# Side chains at the interface between a minibinder and CcmA

A phenylalanine on a β-strand of CcmA, an integral membrane protein involved in cell shape determination, lies in the middle of the site examined here. Against it sits a 91-residue minibinder. All structures and binding effects described below are computed predictions, and none has been measured.

Target sequence: MARNSGDDMVAFLGKGTTFKGVITYEGAIRIDGKMEGEIISLGDLVIGESASIDAKISVGSIICGGKINGDLQASKKIHLLSKSTISGSLNTPRLIIDEGVSFNGHCEMKTPSPNIADPS

Starting binder: GSIKKLVNEFLLYDEENGVYLFILAVRKGGRWRVRYRLYDDEEEEEGEEEVSYEELEEVINELFEKAMELAEENGEFILEARQFEVEEEED

Here is the predicted structure of the unmutated complex.
Amino acid sequence: MARNSGDDMVAFLGKGTTFKGVITYEGAIRIDGKMEGEIISLGDLVIGESASIDAKISVGSIICGGKINGDLQASKKIHLLSKSTISGSLNTPRLIIDEGVSFNGHCEMKTPSPNIADPS
Amino acid sequence: GSIKKLVNEFLLYDEENGVYLFILAVRKGGRWRVRYRLYDDEEEEEGEEEVSYEELEEVINELFEKAMELAEENGEFILEARQFEVEEEED
Repeated sequence: MARNSGDDMVAFLGKGTTFKGVITYEGAIRIDGKMEGEIISLGDLVIGESASIDAKISVGSIICGGKINGDLQASKKIHLLSKSTISGSLNTPRLIIDEGVSFNGHCEMKTPSPNIADPS
Repeated sequence: GSIKKLVNEFLLYDEENGVYLFILAVRKGGRWRVRYRLYDDEEEEEGEEEVSYEELEEVINELFEKAMELAEENGEFILEARQFEVEEEED
């Protein structure tokens, strides 16, 4: 049993919701609705089976059970659950694809760089 | 003495349509106290409720939907969500 269960999910966009814009957060967010735009965080992103995402995503980890079209960057991992559909590009050091996933695109397995212009 | 309280803070806003939602959810002993302020140029709504963890996500989602309904059909929102701890004195 997790001792600090309040840390598991900070925000929630429910089924039937249509969000257009930018989401930034700490901790974890779950999306079950429609989302268009950008998602930016160091935390966790959970995309439910009813979700439809058209976004540029840059987060710590992604667990996806729904539909995503866009560019996904995850500094820790991307886990695609059964029946999810992903179209676009993935960049992550660790990719887990369950049986039954539909993925059409490209994957690069490197840790995404922070947006830092100075290499030194 | 002081105690640590977990706080979830949500800012959801559309500057072009002038819609703003602020939510502060504070965990106290397995329950959550949710305070909010939702406003635009014409209306302001404030409220407070105490909810279980299971109810928290529904309440926050309903507030998000209210805010997005106040915007025009093509509203573009920024959602900022964060979690932090505060130490409270008894006063």

That phenylalanine, target F19, meets binder L12, M68, F77 and L79. The binder's fifth strand pairs with the target backbone from K20 to E26, its helix lies along target F12 to F19, and its first strand reaches target V10 and A11. Each design is made from the incumbent, the best design so far, and its changes carry forward only if it replaces that incumbent.

## The paired strand and its neighbours

The first design is N8T+I78T+Q83R. Binder N8, on the first strand, grazes target M9 and V10; on the fifth, I78 grazes target F19 and V22, and Q83 rests on target V10. The variant's predicted affinity is lower than the incumbent's. T8 and R83 both meet target V10, and R83 hydrogen-bonds to the target backbone at D8 and M9, but binder R82 leaves target E26. These contacts do not clearly explain the decline.

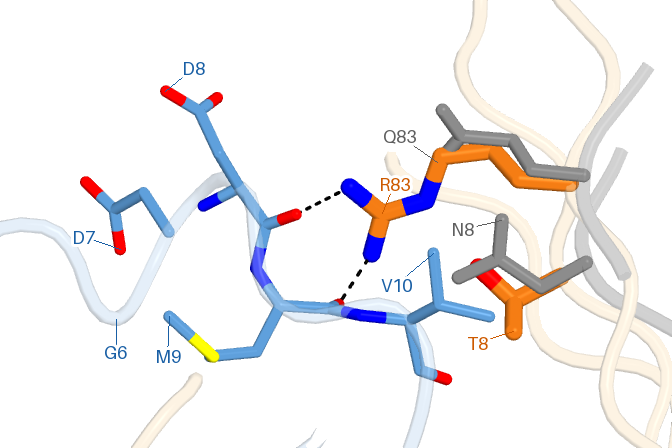
Q83R and N8T beside target D8, M9 and V10, with old side chains gray, new ones orange and target residues blue. The close-ups each come from a single predicted structure, whose polar contacts are dashed; only those that persist from model to model count as bonds in the text.

In N61T+F64Y+L79A, helix residue N61 initially contacts target F12 and the G14 backbone, F64 meets target L13, and L79 covers target F19 and I23. Versus the incumbent, this design is predicted to bind far worse. The binder shifts, and although Y64 bonds to the target F12 backbone, T61 loses the asparagine's hydrogen bond. A79 keeps the strand pairing but probably fills the hydrophobic space less well.

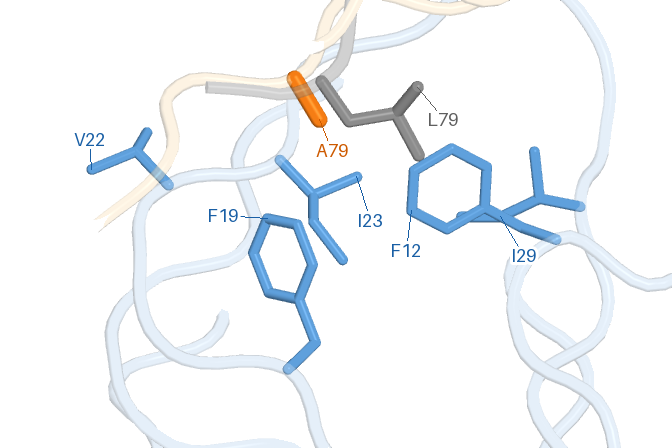
L79A among target F12, F19 and I23.

L12G+M68K+A81P alters two binder residues lying against target F19, along with A81, whose backbone pairs with target T24 and E26. Think of it as a large downgrade to predicted binding. No reliable bound arrangement emerges. Proline lacks the amide hydrogen used in strand pairing, while glycine and lysine would thin the nonpolar cover of target F19, so any of the three could be responsible.

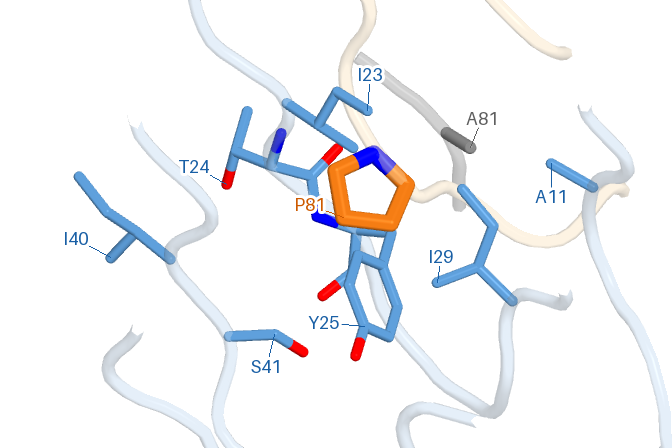
A81P laid onto the incumbent's pose, near target I23, T24 and Y25.

N8M+F77V+I78K combines two marginal positions with F77, which lies on target F19 and pairs with the backbone of target K20 and V22. For this variant, modelled binding deteriorates sharply. M8 and K78 remain marginal. V77 still reaches target F19, but target K20 loses both that backbone pairing and its salt bridge to binder E76. A short, branched side chain may hold this end of the strand poorly.

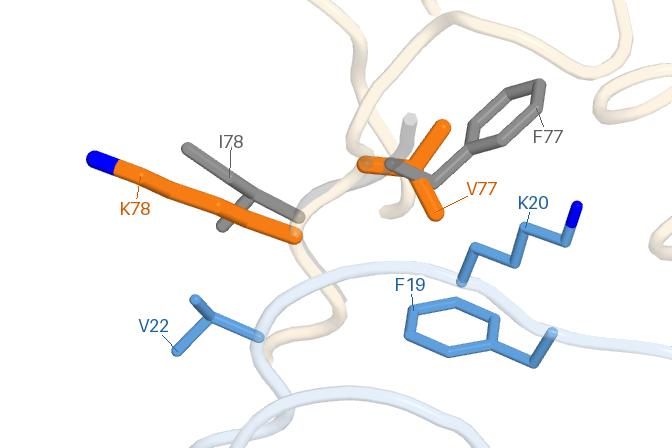
F77V and I78K beside target F19, K20 and V22.

Y53Q+F64Y+F77I changes the same phenylalanine and two helix residues: Y53, which skims target S5 and M9, and F64, on target L13. Computed affinity is far lower than the incumbent's. Q53 makes no lasting contact, and Y64 adds target F12. With I77, the same links to target K20 vanish as with valine, strengthening the suspicion that the ring helps seat the strand.

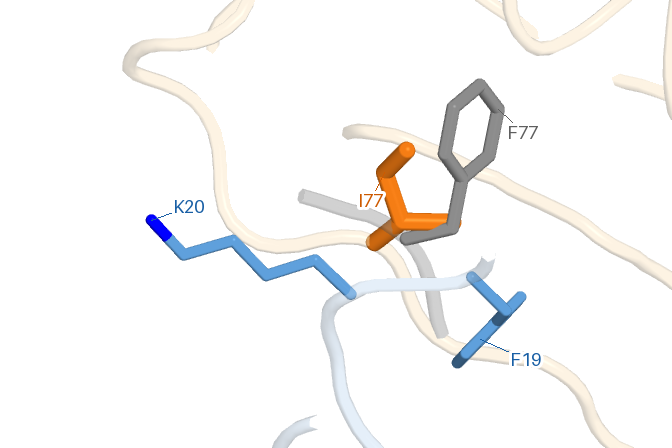
F77I beside target F19 and K20.

N8Y+F10N+G75A replaces marginal N8, nearby F10, which covers target V10 and A11, and loop residue G75, just within reach of target K20. The design is expected to bind worse than the incumbent. Y8 meets target V10 and F12, N10 moves to target F12, and A75 stays peripheral. A polar amide plausibly suits the nonpolar patch less well than phenylalanine.

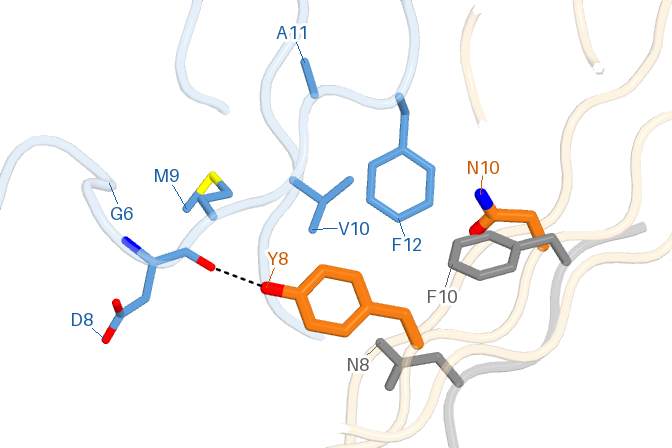
N8Y and F10N near target V10, A11 and F12.

N61S+A81D+R82M alters the helix contact with target F12 and G14, the strand-pairing alanine, and the arginine against target E26. This amounts to a large downgrade in predicted binding. S61 bonds to the target backbone at F12 instead of G14, D81 stays paired and meets target Y25, and M82 nearly loses target E26. The moved hydrogen bond may be costly, as may a carboxylate in largely nonpolar surroundings.

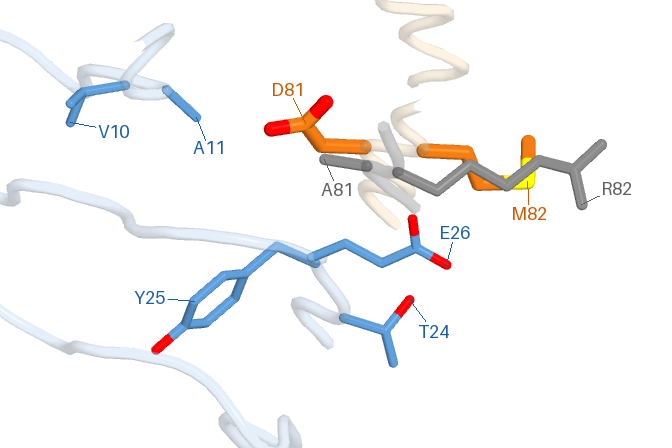
A81D and R82M near target T24, Y25 and E26.

R27Y+I78V+A81S involves second-strand R27, which has no persistent target contact, marginal I78 and backbone-paired A81. Binding probably deteriorates, according to the prediction. Y27 gains packing and a backbone hydrogen bond at target R3, V78 stays marginal, and S81 remains paired while touching target Y25. The added contacts leave the loss unexplained.

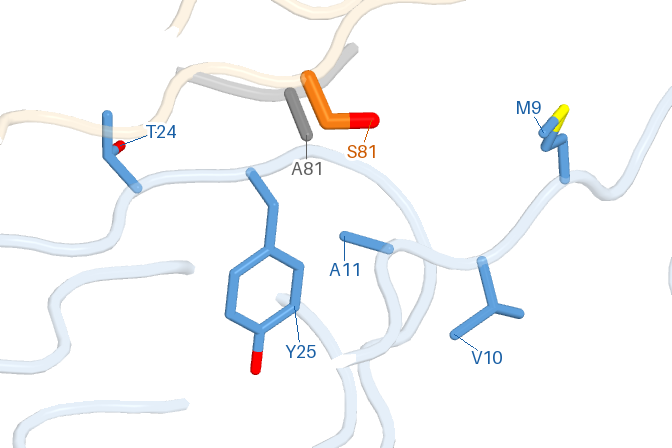
A81S near target V10, T24 and Y25.

## The two ends of the paired strand

In L6Y+F77Y+Q83N, the outgoing residues respectively brush target D7, lie on target F19 and meet target V10. The variant's predicted affinity is lower. Y6 reaches target R3 and D8, N83 bonds to the target A28 backbone, and Y77 preserves the phenylalanine's contacts. Keeping a ring may be why the loss is milder than with valine or isoleucine, though its cause is unclear.

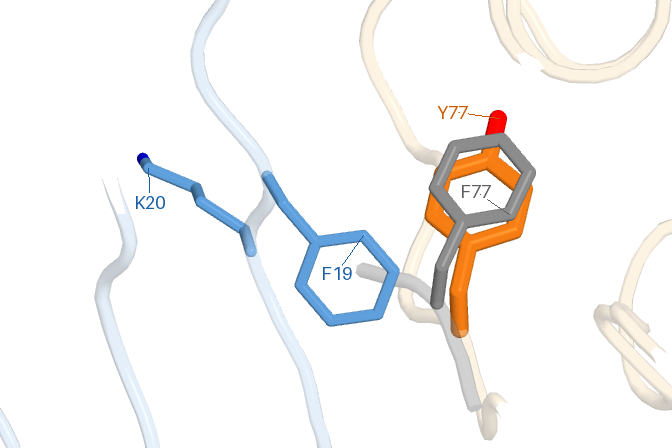
F77Y beside target F19 and K20.

L6K+A81I+Q83R again changes the residues near target D7 and V10, together with the alanine paired to target T24 and E26. Versus the incumbent, it is predicted to bind better, and all three changes carry forward. K6 forms a salt bridge with target D8, I81 packs against target Y25, and R83 bonds to the target backbone at D8, E26 and A28. Binder E76 loses its salt bridge to target K20. Charge pairing and added nonpolar bulk may both help; Q83R also appeared in a losing design, so it does not ensure a gain.

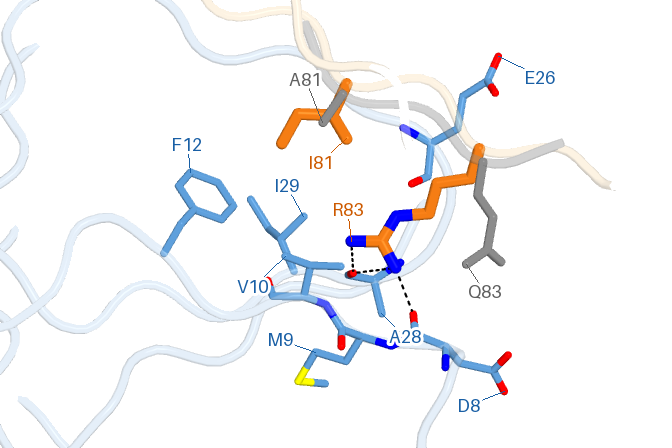
Q83R and A81I near target D8, V10, E26 and A28.

G29L+E76Y+L79S changes a loop glycine without lasting target contact, E76 against target K20, and L79, now on target F12, F19 and I23. Think of it as a severe downgrade to modelled binding. The binder cannot be placed with confidence. A small, polar serine in the leucine's hydrophobic seat is a likely cause, although the loop changes may contribute.

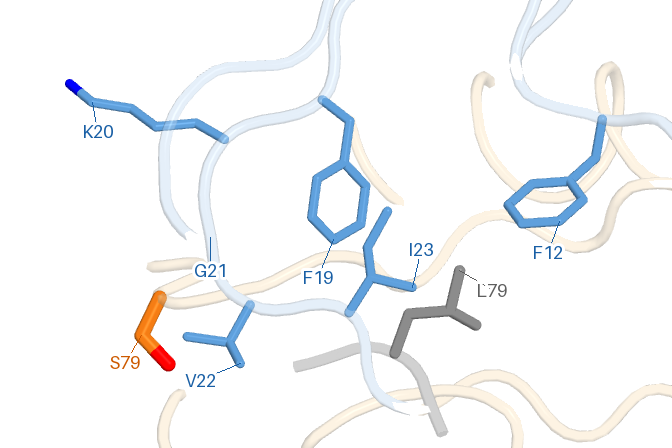
L79S laid onto the incumbent's pose, near target F12, F19 and I23.

N61S+E65T+R83L replaces three hydrogen-bonding residues: N61 engages the backbone of target L13 and G14, E65 engages target T17, and R83 the target backbone at D8, E26 and A28. Predicted binding deteriorates greatly. The binder shifts, S61 and T65 only graze the target, and L83 retains just the packing on target V10. The shorter helix side chains probably cannot anchor this arrangement.

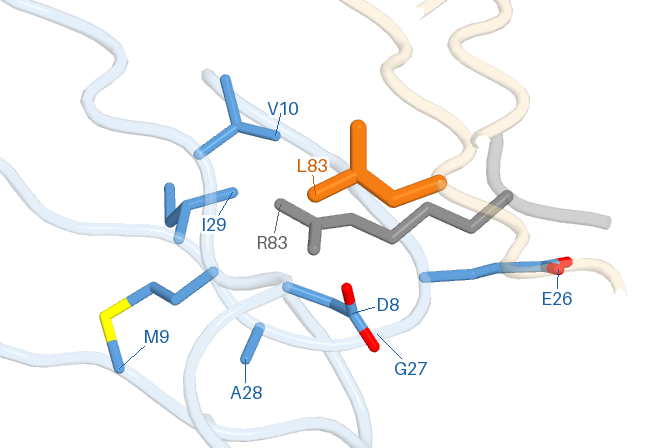
R83L near target D8, V10, E26 and A28.

## The helix face and the surrounding contacts

E57K+E76I+L79D changes the contacts with target K20 and F19, plus helix residue E57, which touches target A11 and forms a salt bridge with target R30 while close to the like-charged target D32. Computed affinity is far lower than the incumbent's. No dependable complex is obtained. Burying aspartate against target F19 and I23 would be costly, though its effect is not separated from the others.

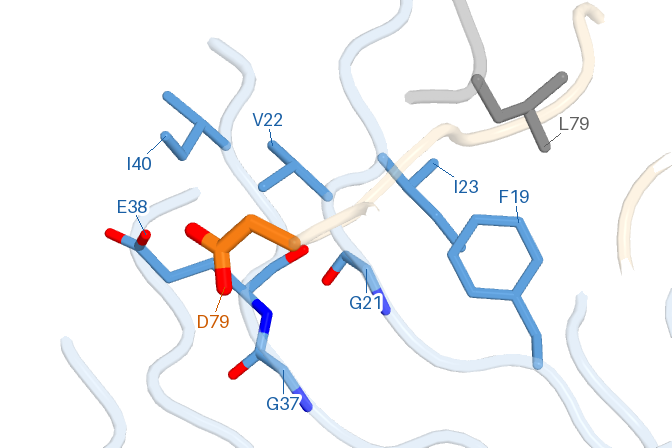
L79D laid onto the incumbent's pose, near target F19, I23 and E38.

E57Q+F64M+R82Y neutralizes that helix glutamate and replaces F64, on target F12 and L13, and R82, on target E26. Versus the incumbent, it is predicted to bind about equally well, and it is not retained. Q57 and Y82 make only glancing contacts, while M64 keeps target F12. The salt bridge to target R30 seems dispensable, perhaps because repulsion from target D32 offsets it.

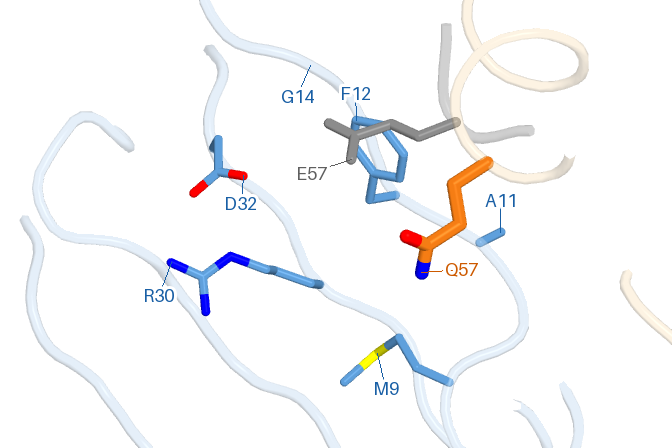
E57Q near target A11, R30 and D32.

E57M+G75A+R83P alters the same glutamate, the glycine near target K20, and the arginine bonded to the target backbone. Consider it an upgrade to predicted binding; it becomes the incumbent. M57 spreads over target V10, A11 and F12, P83 rests on target V10 and E26, and A75 remains peripheral. Binder N61 gains a hydrogen bond to target T17, and binder Y53 meets target D7. Nonpolar packing may outweigh the loss of the arginine's bonds and of binder K6's salt bridge.

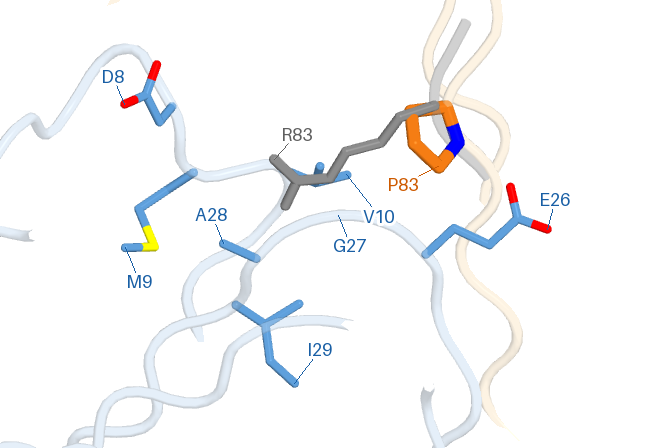
R83P near target V10, E26 and A28.

M57Q+E69K+E76D replaces that methionine on target V10 to F12, a helix glutamate without stable target contact, and the loop residue against target K20. For this variant, modelled binding deteriorates steeply. Q57 keeps target A11 and bonds to target D32, and D76 forms a salt bridge with target K20, but binder positions 57, 81 and 83 all lose target V10. The polar gains apparently fail to repay the lost packing. Glutamine's earlier neutral showing was against glutamate, which covered less of this patch.

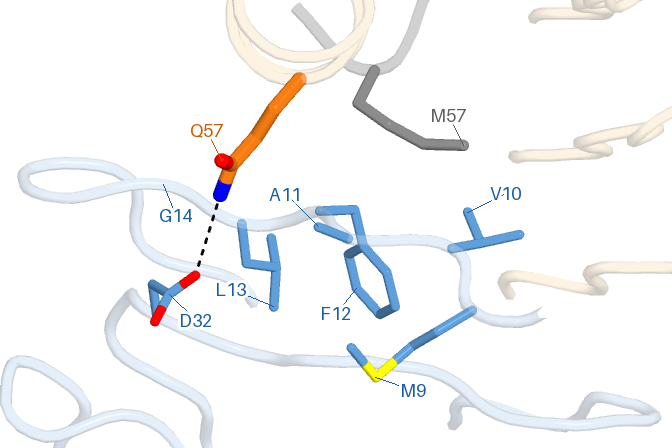
M57Q near target V10, A11, F12 and D32.

F10Y+F77Q+E80Q changes the ring on target V10 and A11, the ring on target F19, and a glutamate skimming target T24. The variant's expected affinity is far lower. Its position on the target is uncertain, leaving no contacts to interpret. Losing the ring at binder position 77 is a plausible cause, consistent with the valine and isoleucine designs.

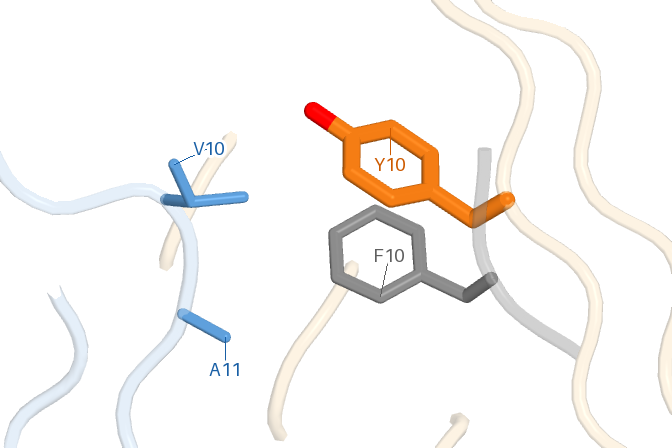
F10Y laid onto the incumbent's pose, beside target V10 and A11.

N74D+L79E+E80K alters light contacts with target K20 and T24, as well as the leucine on target F19 and I23. Versus the incumbent, it is predicted to bind far worse. No trustworthy binding mode appears. Like aspartate, glutamate at position 79 would bring a charge onto a hydrophobic surface, which probably disfavours the complex.

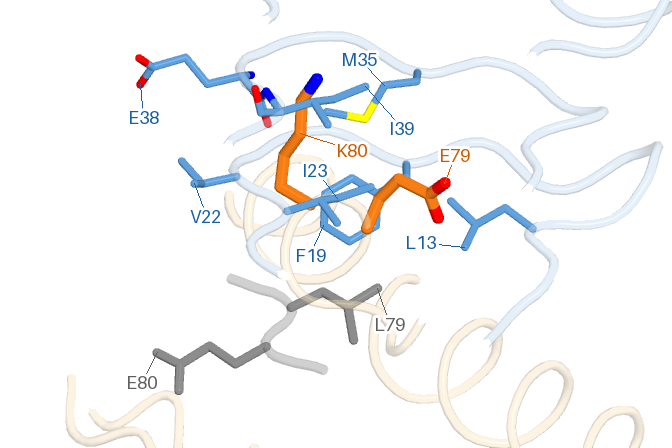
L79E and E80K laid onto the incumbent's pose, near target F19, V22 and I23.

A75F+E76R+I81V changes two loop residues beside target K20 and the isoleucine on target V10 and Y25. Think of it as a large downgrade to computed binding. F75 now meets target K20, R76 moves to target G21, and binder Y53 leaves target D7. Because V81 keeps the isoleucine's contacts, suspicion falls on the loop, where arginine brings positive charge near the target lysine.

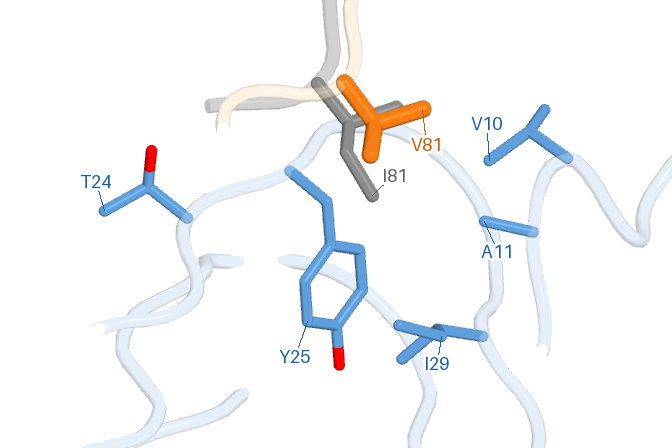
I81V near target V10, A11 and Y25.

## The interface as a whole

The best design overall comes from E57M+G75A+R83P. Relative to the start it carries L6K+E57M+G75A+A81I+Q83P, and it is predicted to bind far better, with a confidently modelled interface.

Final binder: GSIKKKVNEFLLYDEENGVYLFILAVRKGGRWRVRYRLYDDEEEEEGEEEVSYEELMEVINELFEKAMELAEENAEFILEIRPFEVEEEED

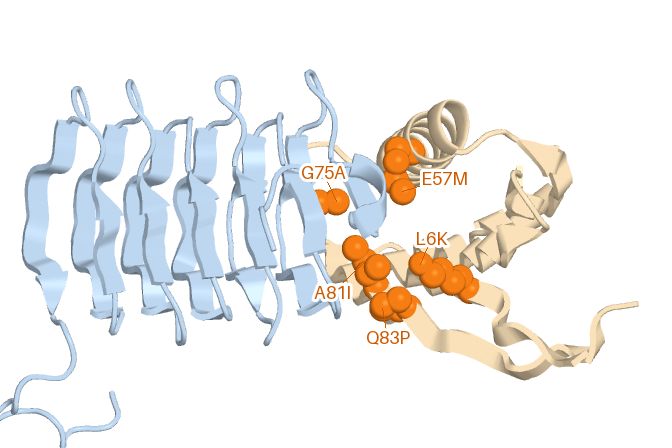
The whole final complex, with the target pale blue, the binder pale orange and side chains that differ from the start as orange spheres.

The predictions favor a binder strand paired with target K20, V22, T24 and E26 and supported by hydrophobic side chains. Since changes always come in groups, preferences at single positions remain inferences. The clearest are phenylalanine at binder position 77, on target F19, and leucine at 79, on target F19 and I23, with binder L12 and M68 completing the cover. Around target V10, A11, F12 and Y25, they favor a second nonpolar cluster of binder F10, M57, I81 and P83. Polar side chains suit binder N61 and E65, which reach the target G14 backbone and T17, and every design replacing binder E76, beside target K20, fares much worse in prediction.

The predictions disfavor small, polar or charged residues at binder position 79, loss of the ring at 77, shorter side chains at 61, and proline or polar residues at 81. They also weigh against giving up nonpolar packing for extra salt bridges or hydrogen bonds at the rim of the site.